User: How does a nanobody grip a run of β-strands and loops where greasy side chains lie among polar and acidic ones? The target is the epsilon subunit of ATP synthase F1 from Pseudomonadota.

Target: MKFTLLTPAQQLAETEATYVTVAGEAGDFGVLPGHMPLVSTLRPGGTVSVTDKDGKTETFTVSAGVAEVSPTSVVILAETATRA

Starting nanobody: QVQLQESGGGLVQAGGSLRLSCAVSGSSSRIYRIDWYRQAPGKQRELVASLHVFDITLYADSVKGRFTITRDNAKNTVYLQMNSLKPEDTAVYYCHARSRRSSSPGGAEEYWGQGTQVTVSS

In silico complex, binder last:
């Protein structure tokens, strides 16, 4: 599944992911390929992690924003984000 | 509920410019993404440009550098400025919005306008 992390300043990440974790305001959740469509607000100061097809994991600290999930993609939209 | 009304389409010579407008009305506070799509005769509808929360913009490769998506919050209107138009840009252009539901997480709600025709003559 395609993972994309966007801020107004730049695209911070784009990769083929096997697993993504998201700090949603209602609670943390994980995303595997084929996940049902959903939209969640991000918990400000929370963590988003992405594991690629090689098993490598990147972690980001994010502001307020939105996670958009489909069976084939995860798009994180945040006002700010930094690599942890 | 969200309603989208496009305007600004028409006939223009190649190399010319048009600005499309998408007036947004109704309960728009949960919209996190507004897009322009286009559909040429015999082709599938394709994404042209997106304006996301925080003014994050994305463009299809075929229009980068020529098209610009912007908004005017006072008028609750999103624009597509199309410059250096080519005959290949001829299509019906649709405004599209995705909105969060009031409880999050949840499914997105999608809304479409009626479309506006853009015709670029050679």
């Amino acid at each position: 599944m395609k993972f994309t992390l966007l801020t107004p300043a730049q695209q911070l990440a784009e990769t083929e992911a096997t697993y993504v974790t998201v700090a949603g305001e209602a609670g943390d959740f994980g995303v595997l390929p084929g996940h049902m469509p959903l939209v969640s607000t991000l918990r400000p100061g929370g963590t988003v992690s992405v594991t690629d097809k090689d098993g490598k994991t990147e972690t980001f600290t994010v502001s307020a924003g939105v996670a958009e999930v489909s069976p084939t993609s995860v798009v994180i939209l945040a006002e700010t984000a930094t690599r942890a | 509920q969200v309603q989208l009304q496009e305007s600004g389409g028409g006939l223009v010579q190649a190399g010319g410019s048009l600005r499309l407008s998408c007036a947004v009305s109704g309960s728009s506070s949960r919209i996190y993404r507004i897009d322009w799509y286009r559909q040429a005769p015999g082709k599938q509808r394709e994404l042209v440009a997106s304006l996301h929360v925080f003014d994050i913009t994305l463009y299809a490769d075929s229009v980068k550098g020529r098209f610009t998506i912007t908004r005017d919050n006072a008028k609750n209107t999103v624009y597509l400025q199309m410059n250096s138009l080519k005959p290949e840009d001829t299509a019906v252009y649709y405004c599209h919005a995705r909105s969060r539901r009031s409880s999050s997480p949840g499914g997105a709600e999608e809304y479409w306008g009626q479309g506006t025709q853009v015709t670029v003559s050679s």

Advisor: It has to cover the greasy surface while satisfying the polar groups it buries. All structures and binding outcomes here come from computation, not measurement. Numbering is sequential along each chain, with no antibody scheme.

The binder's CDR1 sets Y32 and R33 against the target's E68, while CDR2 gathers around target L6, P8 and L77. CDR3 follows target V39 to T41 and adds R98 at E68. This design is the current lead.

User: True or false: V53→W, R100→V and G106→V would cost predicted binding.

Advisor: True, binding is predicted to fall. W53 trades the target's L77 for V66, and V100 keeps T41 but leaves V39. V106 touches target L38, while its backbone hydrogen bond to V39 passes to binder G107. The loss cannot be assigned to one substitution.

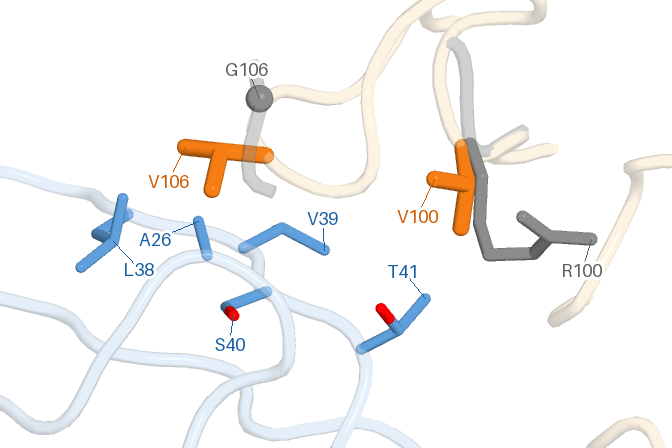
G106→V and R100→V near target L38, V39 and T41, with the old binder laid onto the new pose (old side chains gray, new orange, target blue). Only one of the repeated predictions is pictured each time, with dashes for its possible hydrogen bonds; the text goes by what most predictions agree on, which may be fewer bonds.

User: Could I56→M with G106→Y boost predicted affinity?

Advisor: No, it likely reduces it. M56 keeps isoleucine's partners, and Y106 adds target F29, L38 and S40. But binder F54 leaves target P8 and L77, and binder L58 leaves L6, which may outweigh the gains.

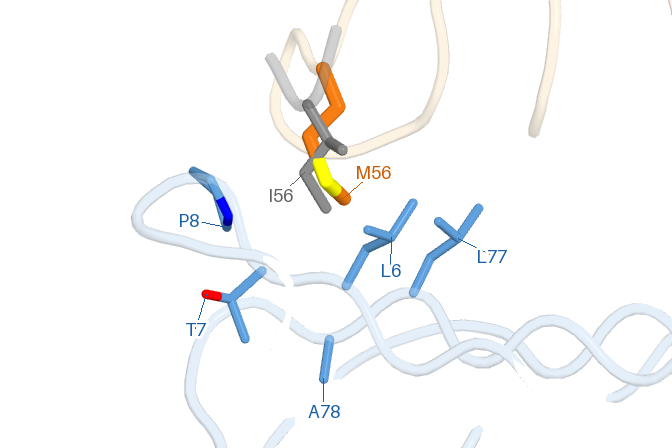
I56→M beside target L6, T7, P8 and L77.

User: Would Y32→V with L58→S bind better or worse than the current lead?

Advisor: Worse, by prediction. V32 still touches the target's V39, V66 and E68 but has no hydroxyl to hydrogen-bond to E68. Small, polar S58 gives up target L6. Either loss could matter.

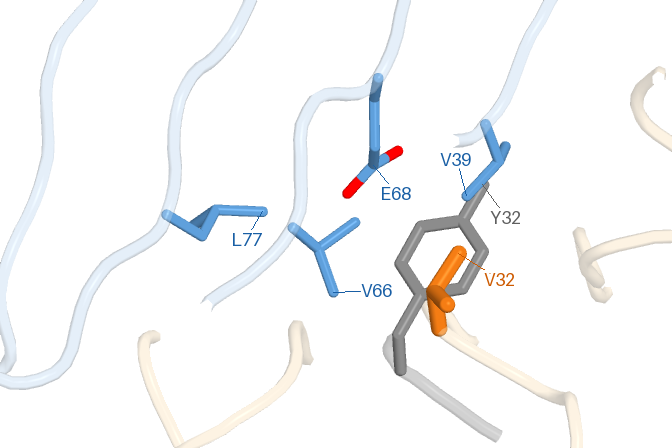
Y32→V beside target V39, V66 and E68.

User: Would Y32→W with L58→I make a stronger or weaker candidate?

Advisor: Neither; it is predicted to be equivalent, so the current lead stays. Tryptophan keeps tyrosine's packing and hydrogen bond to target E68, and I58 still covers target L6. An aromatic hydrogen-bond donor seems to suit position 32.

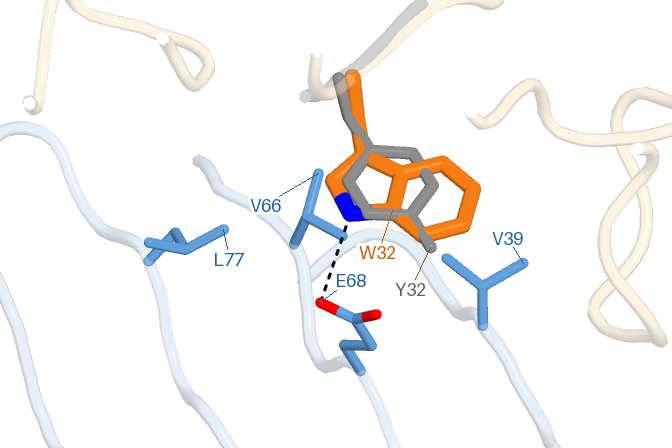
Y32→W beside target V39, V66 and E68.

User: True or false: Y32→I with I56→V would cost predicted binding.

Advisor: True, the predicted loss is large. I32 loses the target's V66 and the hydrogen bond to E68, while the shorter V56 no longer reaches L6. Binder F54 also leaves target L77.

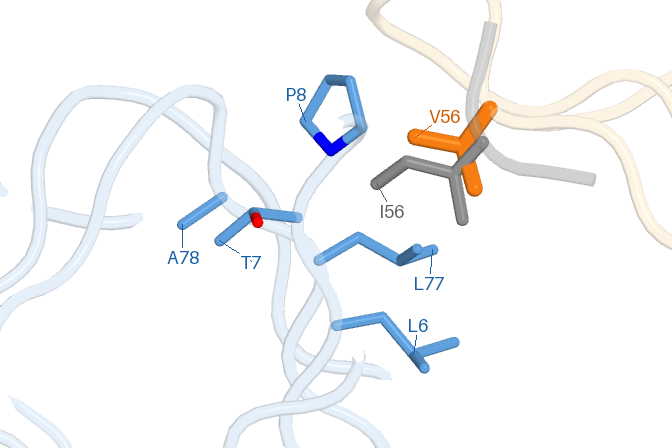
I56→V beside target L6, T7, P8 and L77.

User: Could Y32→T, F54→L and R100→H boost predicted affinity?

Advisor: No, it likely drops sharply. No reliable arrangement of the complex emerges, so new contacts cannot be read. The step removes the rings that covered the target's V39 and V66 on one side, and P8 and L77 to E79 on the other.

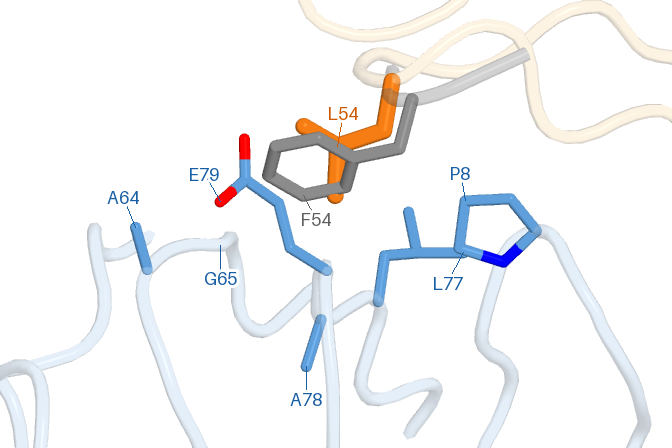
F54→L with target P8, G65, L77 and E79.

User: Would F54→I, P105→A and G106→S bind better or worse?

Advisor: Far worse in the prediction, and the binder's placement is uncertain. Previously, P105 touched target S40 and G106 bonded to the backbone of V39. Losing those or F54's broad ring could be responsible.

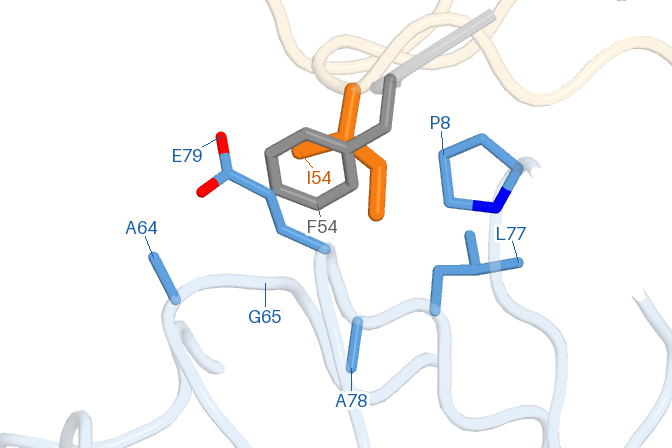
F54→I with target P8, G65, L77 and E79.

User: Is V53→I with P105→I a stronger or weaker candidate?

Advisor: Stronger, the model suggests, and it becomes the current lead. The longer I53 keeps target L77 and adds G65 and V66. I105 moves from target S40 to greasy L38, and binder G107 gains a backbone bond to P37, though binder S104 loses its bond to T41. Fuller hydrophobic coverage plausibly helps.

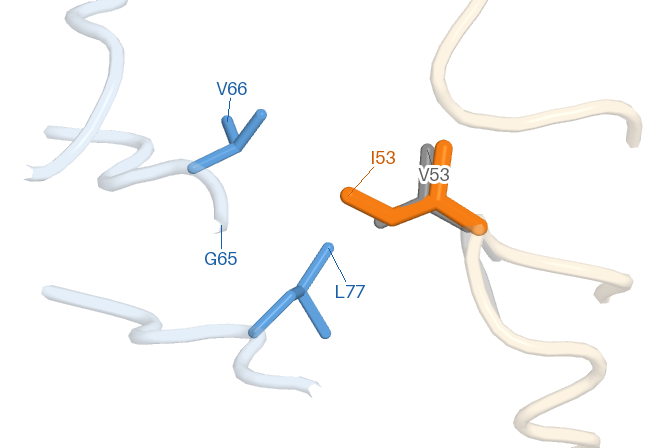
V53→I beside target G65, V66 and L77.

User: True or false: H52→Y with A108→P would cost predicted binding.

Advisor: False; it gains predicted binding, and both substitutions join the current lead. Y52 spans target L6 and L77, where histidine reached only L77. P108 rests on target V39, which alanine only grazed, and may stiffen CDR3. Binder I105 does leave target L38.

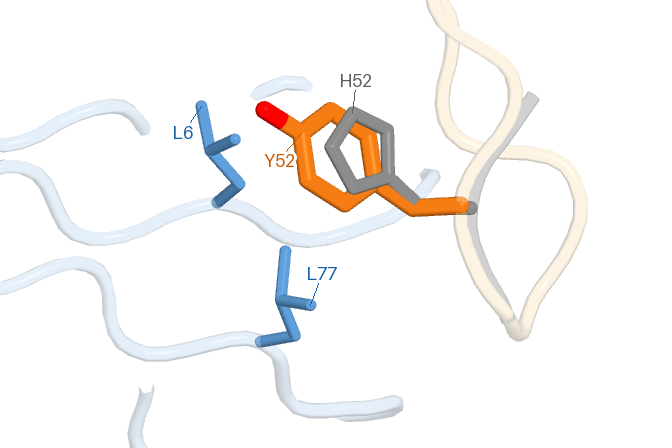
H52→Y beside target L6 and L77.

User: Could F54→Y, I56→Q and G106→Y boost predicted affinity?

Advisor: No, it likely falls a long way. Y54 keeps its packing and adds hydrogen bonds to the backbone of target A64 and G65. Q56 bonds to the backbone of target L6 but leaves P8, and Y106 keeps its bond to V39. The contacts explain little, though burying polar groups may cost more than their bonds repay.

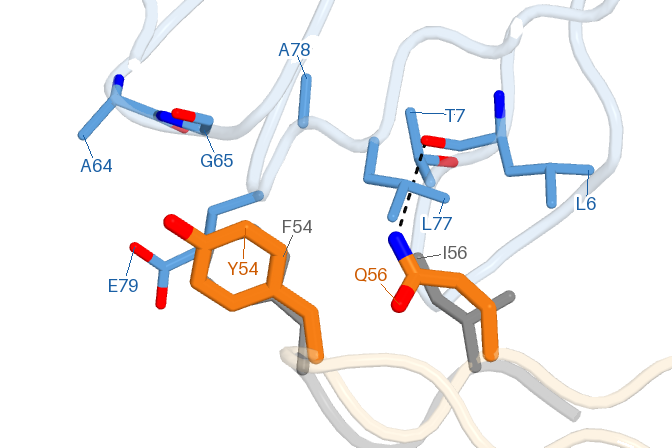
F54→Y and I56→Q with target L6, T7, A64 and G65.

User: Would F54→D with G106→S bind better or worse?

Advisor: Much worse, by prediction, with no dependable binding geometry. Aspartate would put a negative charge where the ring met target P8 and L77, close to acidic E79. That looks unfavorable, but serine's share is unknown.

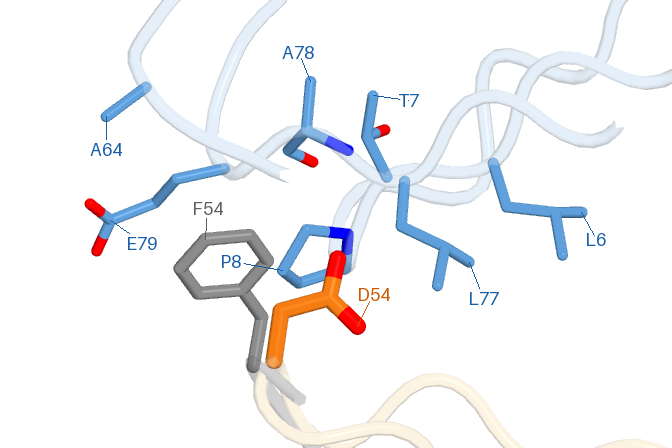
F54→D, laid onto the earlier design's pose, near target P8, L77 and E79.

User: Is F54→I with I56→M a stronger or weaker candidate?

Advisor: Far weaker, the prediction says. I54 keeps the target's L77 to E79 but loses P8 and G65. M56 adds target L77, yet binder I53 leaves V66 and L77. Greasiness alone seems unable to replace the ring's shape.

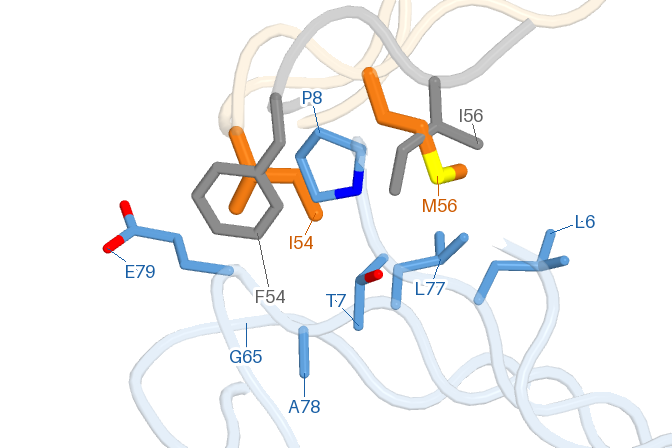
F54→I and I56→M with target P8, G65, L77 and E79.

User: True or false: R98→A with R100→P would cost predicted binding.

Advisor: True, predicted binding declines. Alanine cannot keep the salt bridge to target E68, and P100 holds V39 but lets go of T41. The missing charge pair is a plausible cause, though it is not isolated.

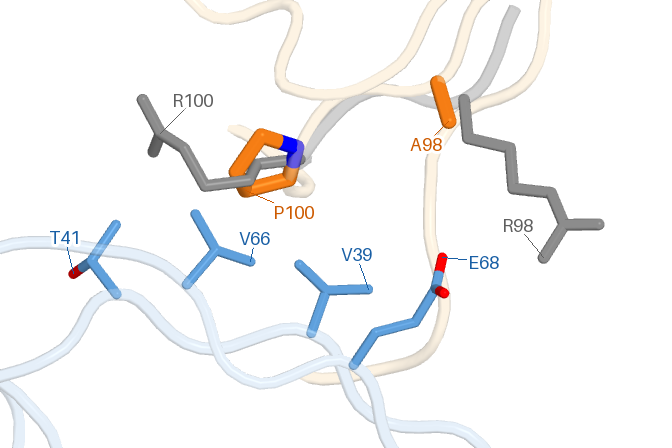
R98→A and R100→P with target V39, T41 and E68.

User: Could Y32→K, I56→A and R98→Y boost predicted affinity?

Advisor: No, a steep fall is expected, and the binder finds no convincing position. Lysine offers target E68 a charge, but the step removes both tyrosine 32 and arginine 98 from that acid. Alanine also has little to lay against target L6 to P8.

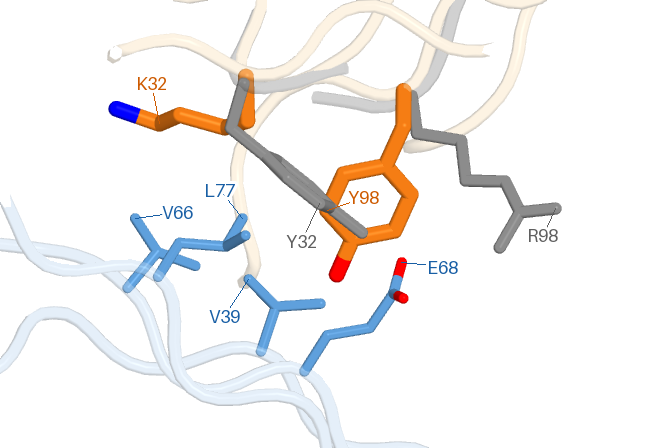
Y32→K and R98→Y, laid onto the earlier design's pose, near target V39, V66 and E68.

User: Would Y32→R with I53→L bind better or worse?

Advisor: Far worse, as modelled, with the pose unresolved. Both original side chains touched target V66. Arginine could pair with E68, but may cover the neighboring valines less well than a ring.

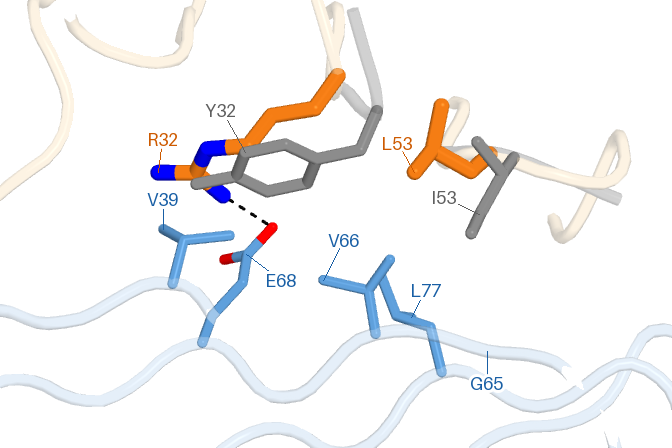
Y32→R and I53→L with target V39, V66, E68 and L77.

User: Is F54→R, G106→E and G107→A a stronger or weaker candidate?

Advisor: Much weaker, by prediction. R54 forms a salt bridge with target E79 but abandons P8, G65, L77 and A78. E106 keeps the backbone bond to target V39, while A107 only touches P37, losing its bond there. The new charge pair seems poor compensation.

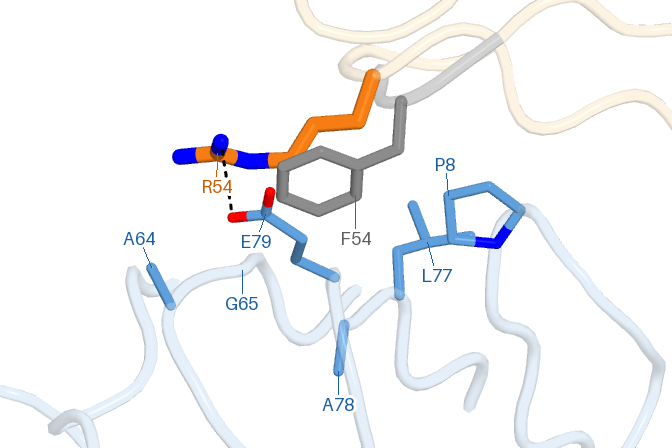
F54→R with target P8, L77 and E79.

User: True or false: I53→L, I56→L and R98→N would cost predicted binding.

Advisor: True, the computed loss is heavy. L53 keeps target V66 but loses L77, and L56 keeps isoleucine's partners. N98 replaces the salt bridge to target E68 with a neutral hydrogen bond. Branching and charge may both matter.

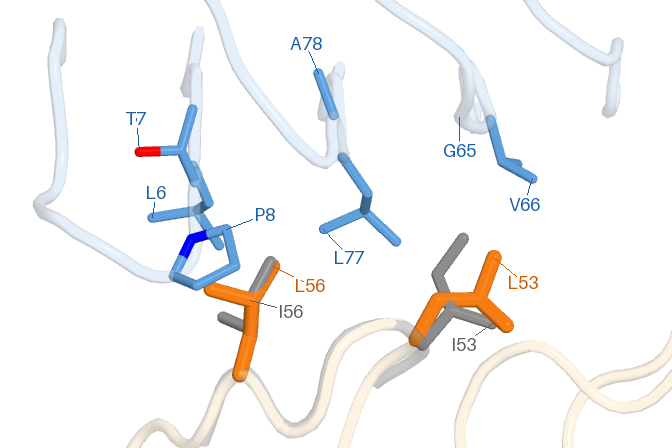
I53→L and I56→L with target L6, P8, V66 and L77.

User: Could R100→V, S104→G and G107→P boost predicted affinity?

Advisor: Yes, it likely does, and all three are kept. V100 covers target V39 and T41 as arginine did. G104 makes a backbone bond to T41, where serine had no lasting contact. P107 gives up the bond to target P37 and only brushes M36 to V39, but binder I105 gains A26, F29 and L38. The loop appears better seated. R100→V also featured in the first step's loss, so its partners or setting seem to matter.

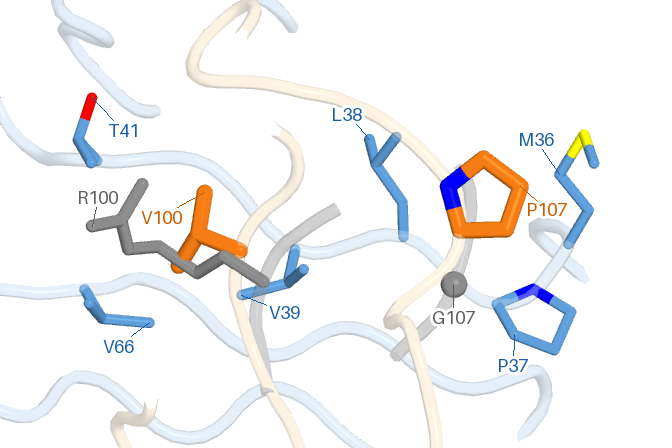
R100→V and G107→P with target P37, L38, V39 and T41.

User: Which design comes out best overall?

Advisor: This last one, predicted to bind far better than the start, with a confidently modelled interface. It carries H52→Y, V53→I, R100→V, S104→G, P105→I, G107→P and A108→P.

Final nanobody: QVQLQESGGGLVQAGGSLRLSCAVSGSSSRIYRIDWYRQAPGKQRELVASLYIFDITLYADSVKGRFTITRDNAKNTVYLQMNSLKPEDTAVYYCHARSVRSSGIGPPEEYWGQGTQVTVSS

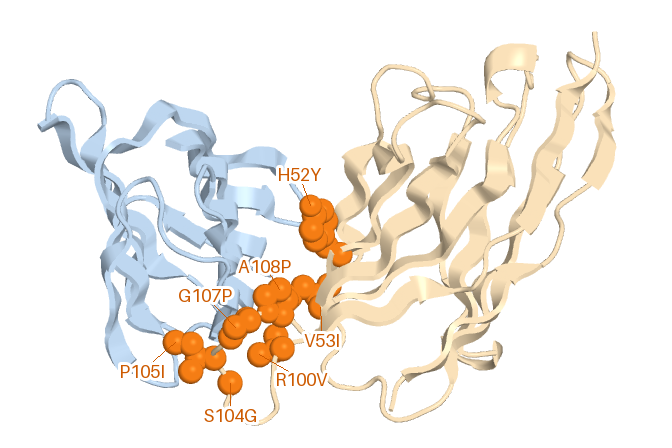
The final complex, with the target pale blue, the binder pale orange and side chains that differ from the start as orange spheres.

User: What does this target want from a binder?

Advisor: No substitution is tested alone, so these are inferences. Around the target's E68, the predictions favor an aromatic hydrogen-bond donor at binder position 32, tyrosine or tryptophan, with R98 and the never-varied R33 supplying salt bridges.

For the target patch from L6 and P8 to V66 and L77, they favor Y52, I53, F54 and I56 on the binder. Every variant lacking F54 is predicted to bind far worse.

Along target P37 to T41, they favor glycines at binder positions 104 and 106 making backbone bonds, with nonpolar V100, I105, P107 and P108 around them.

They disfavor small or charged residues at 32, removing the charge at 98, replacing G106, and trading the hydrophobic fit at 54 and 56 for polar contacts.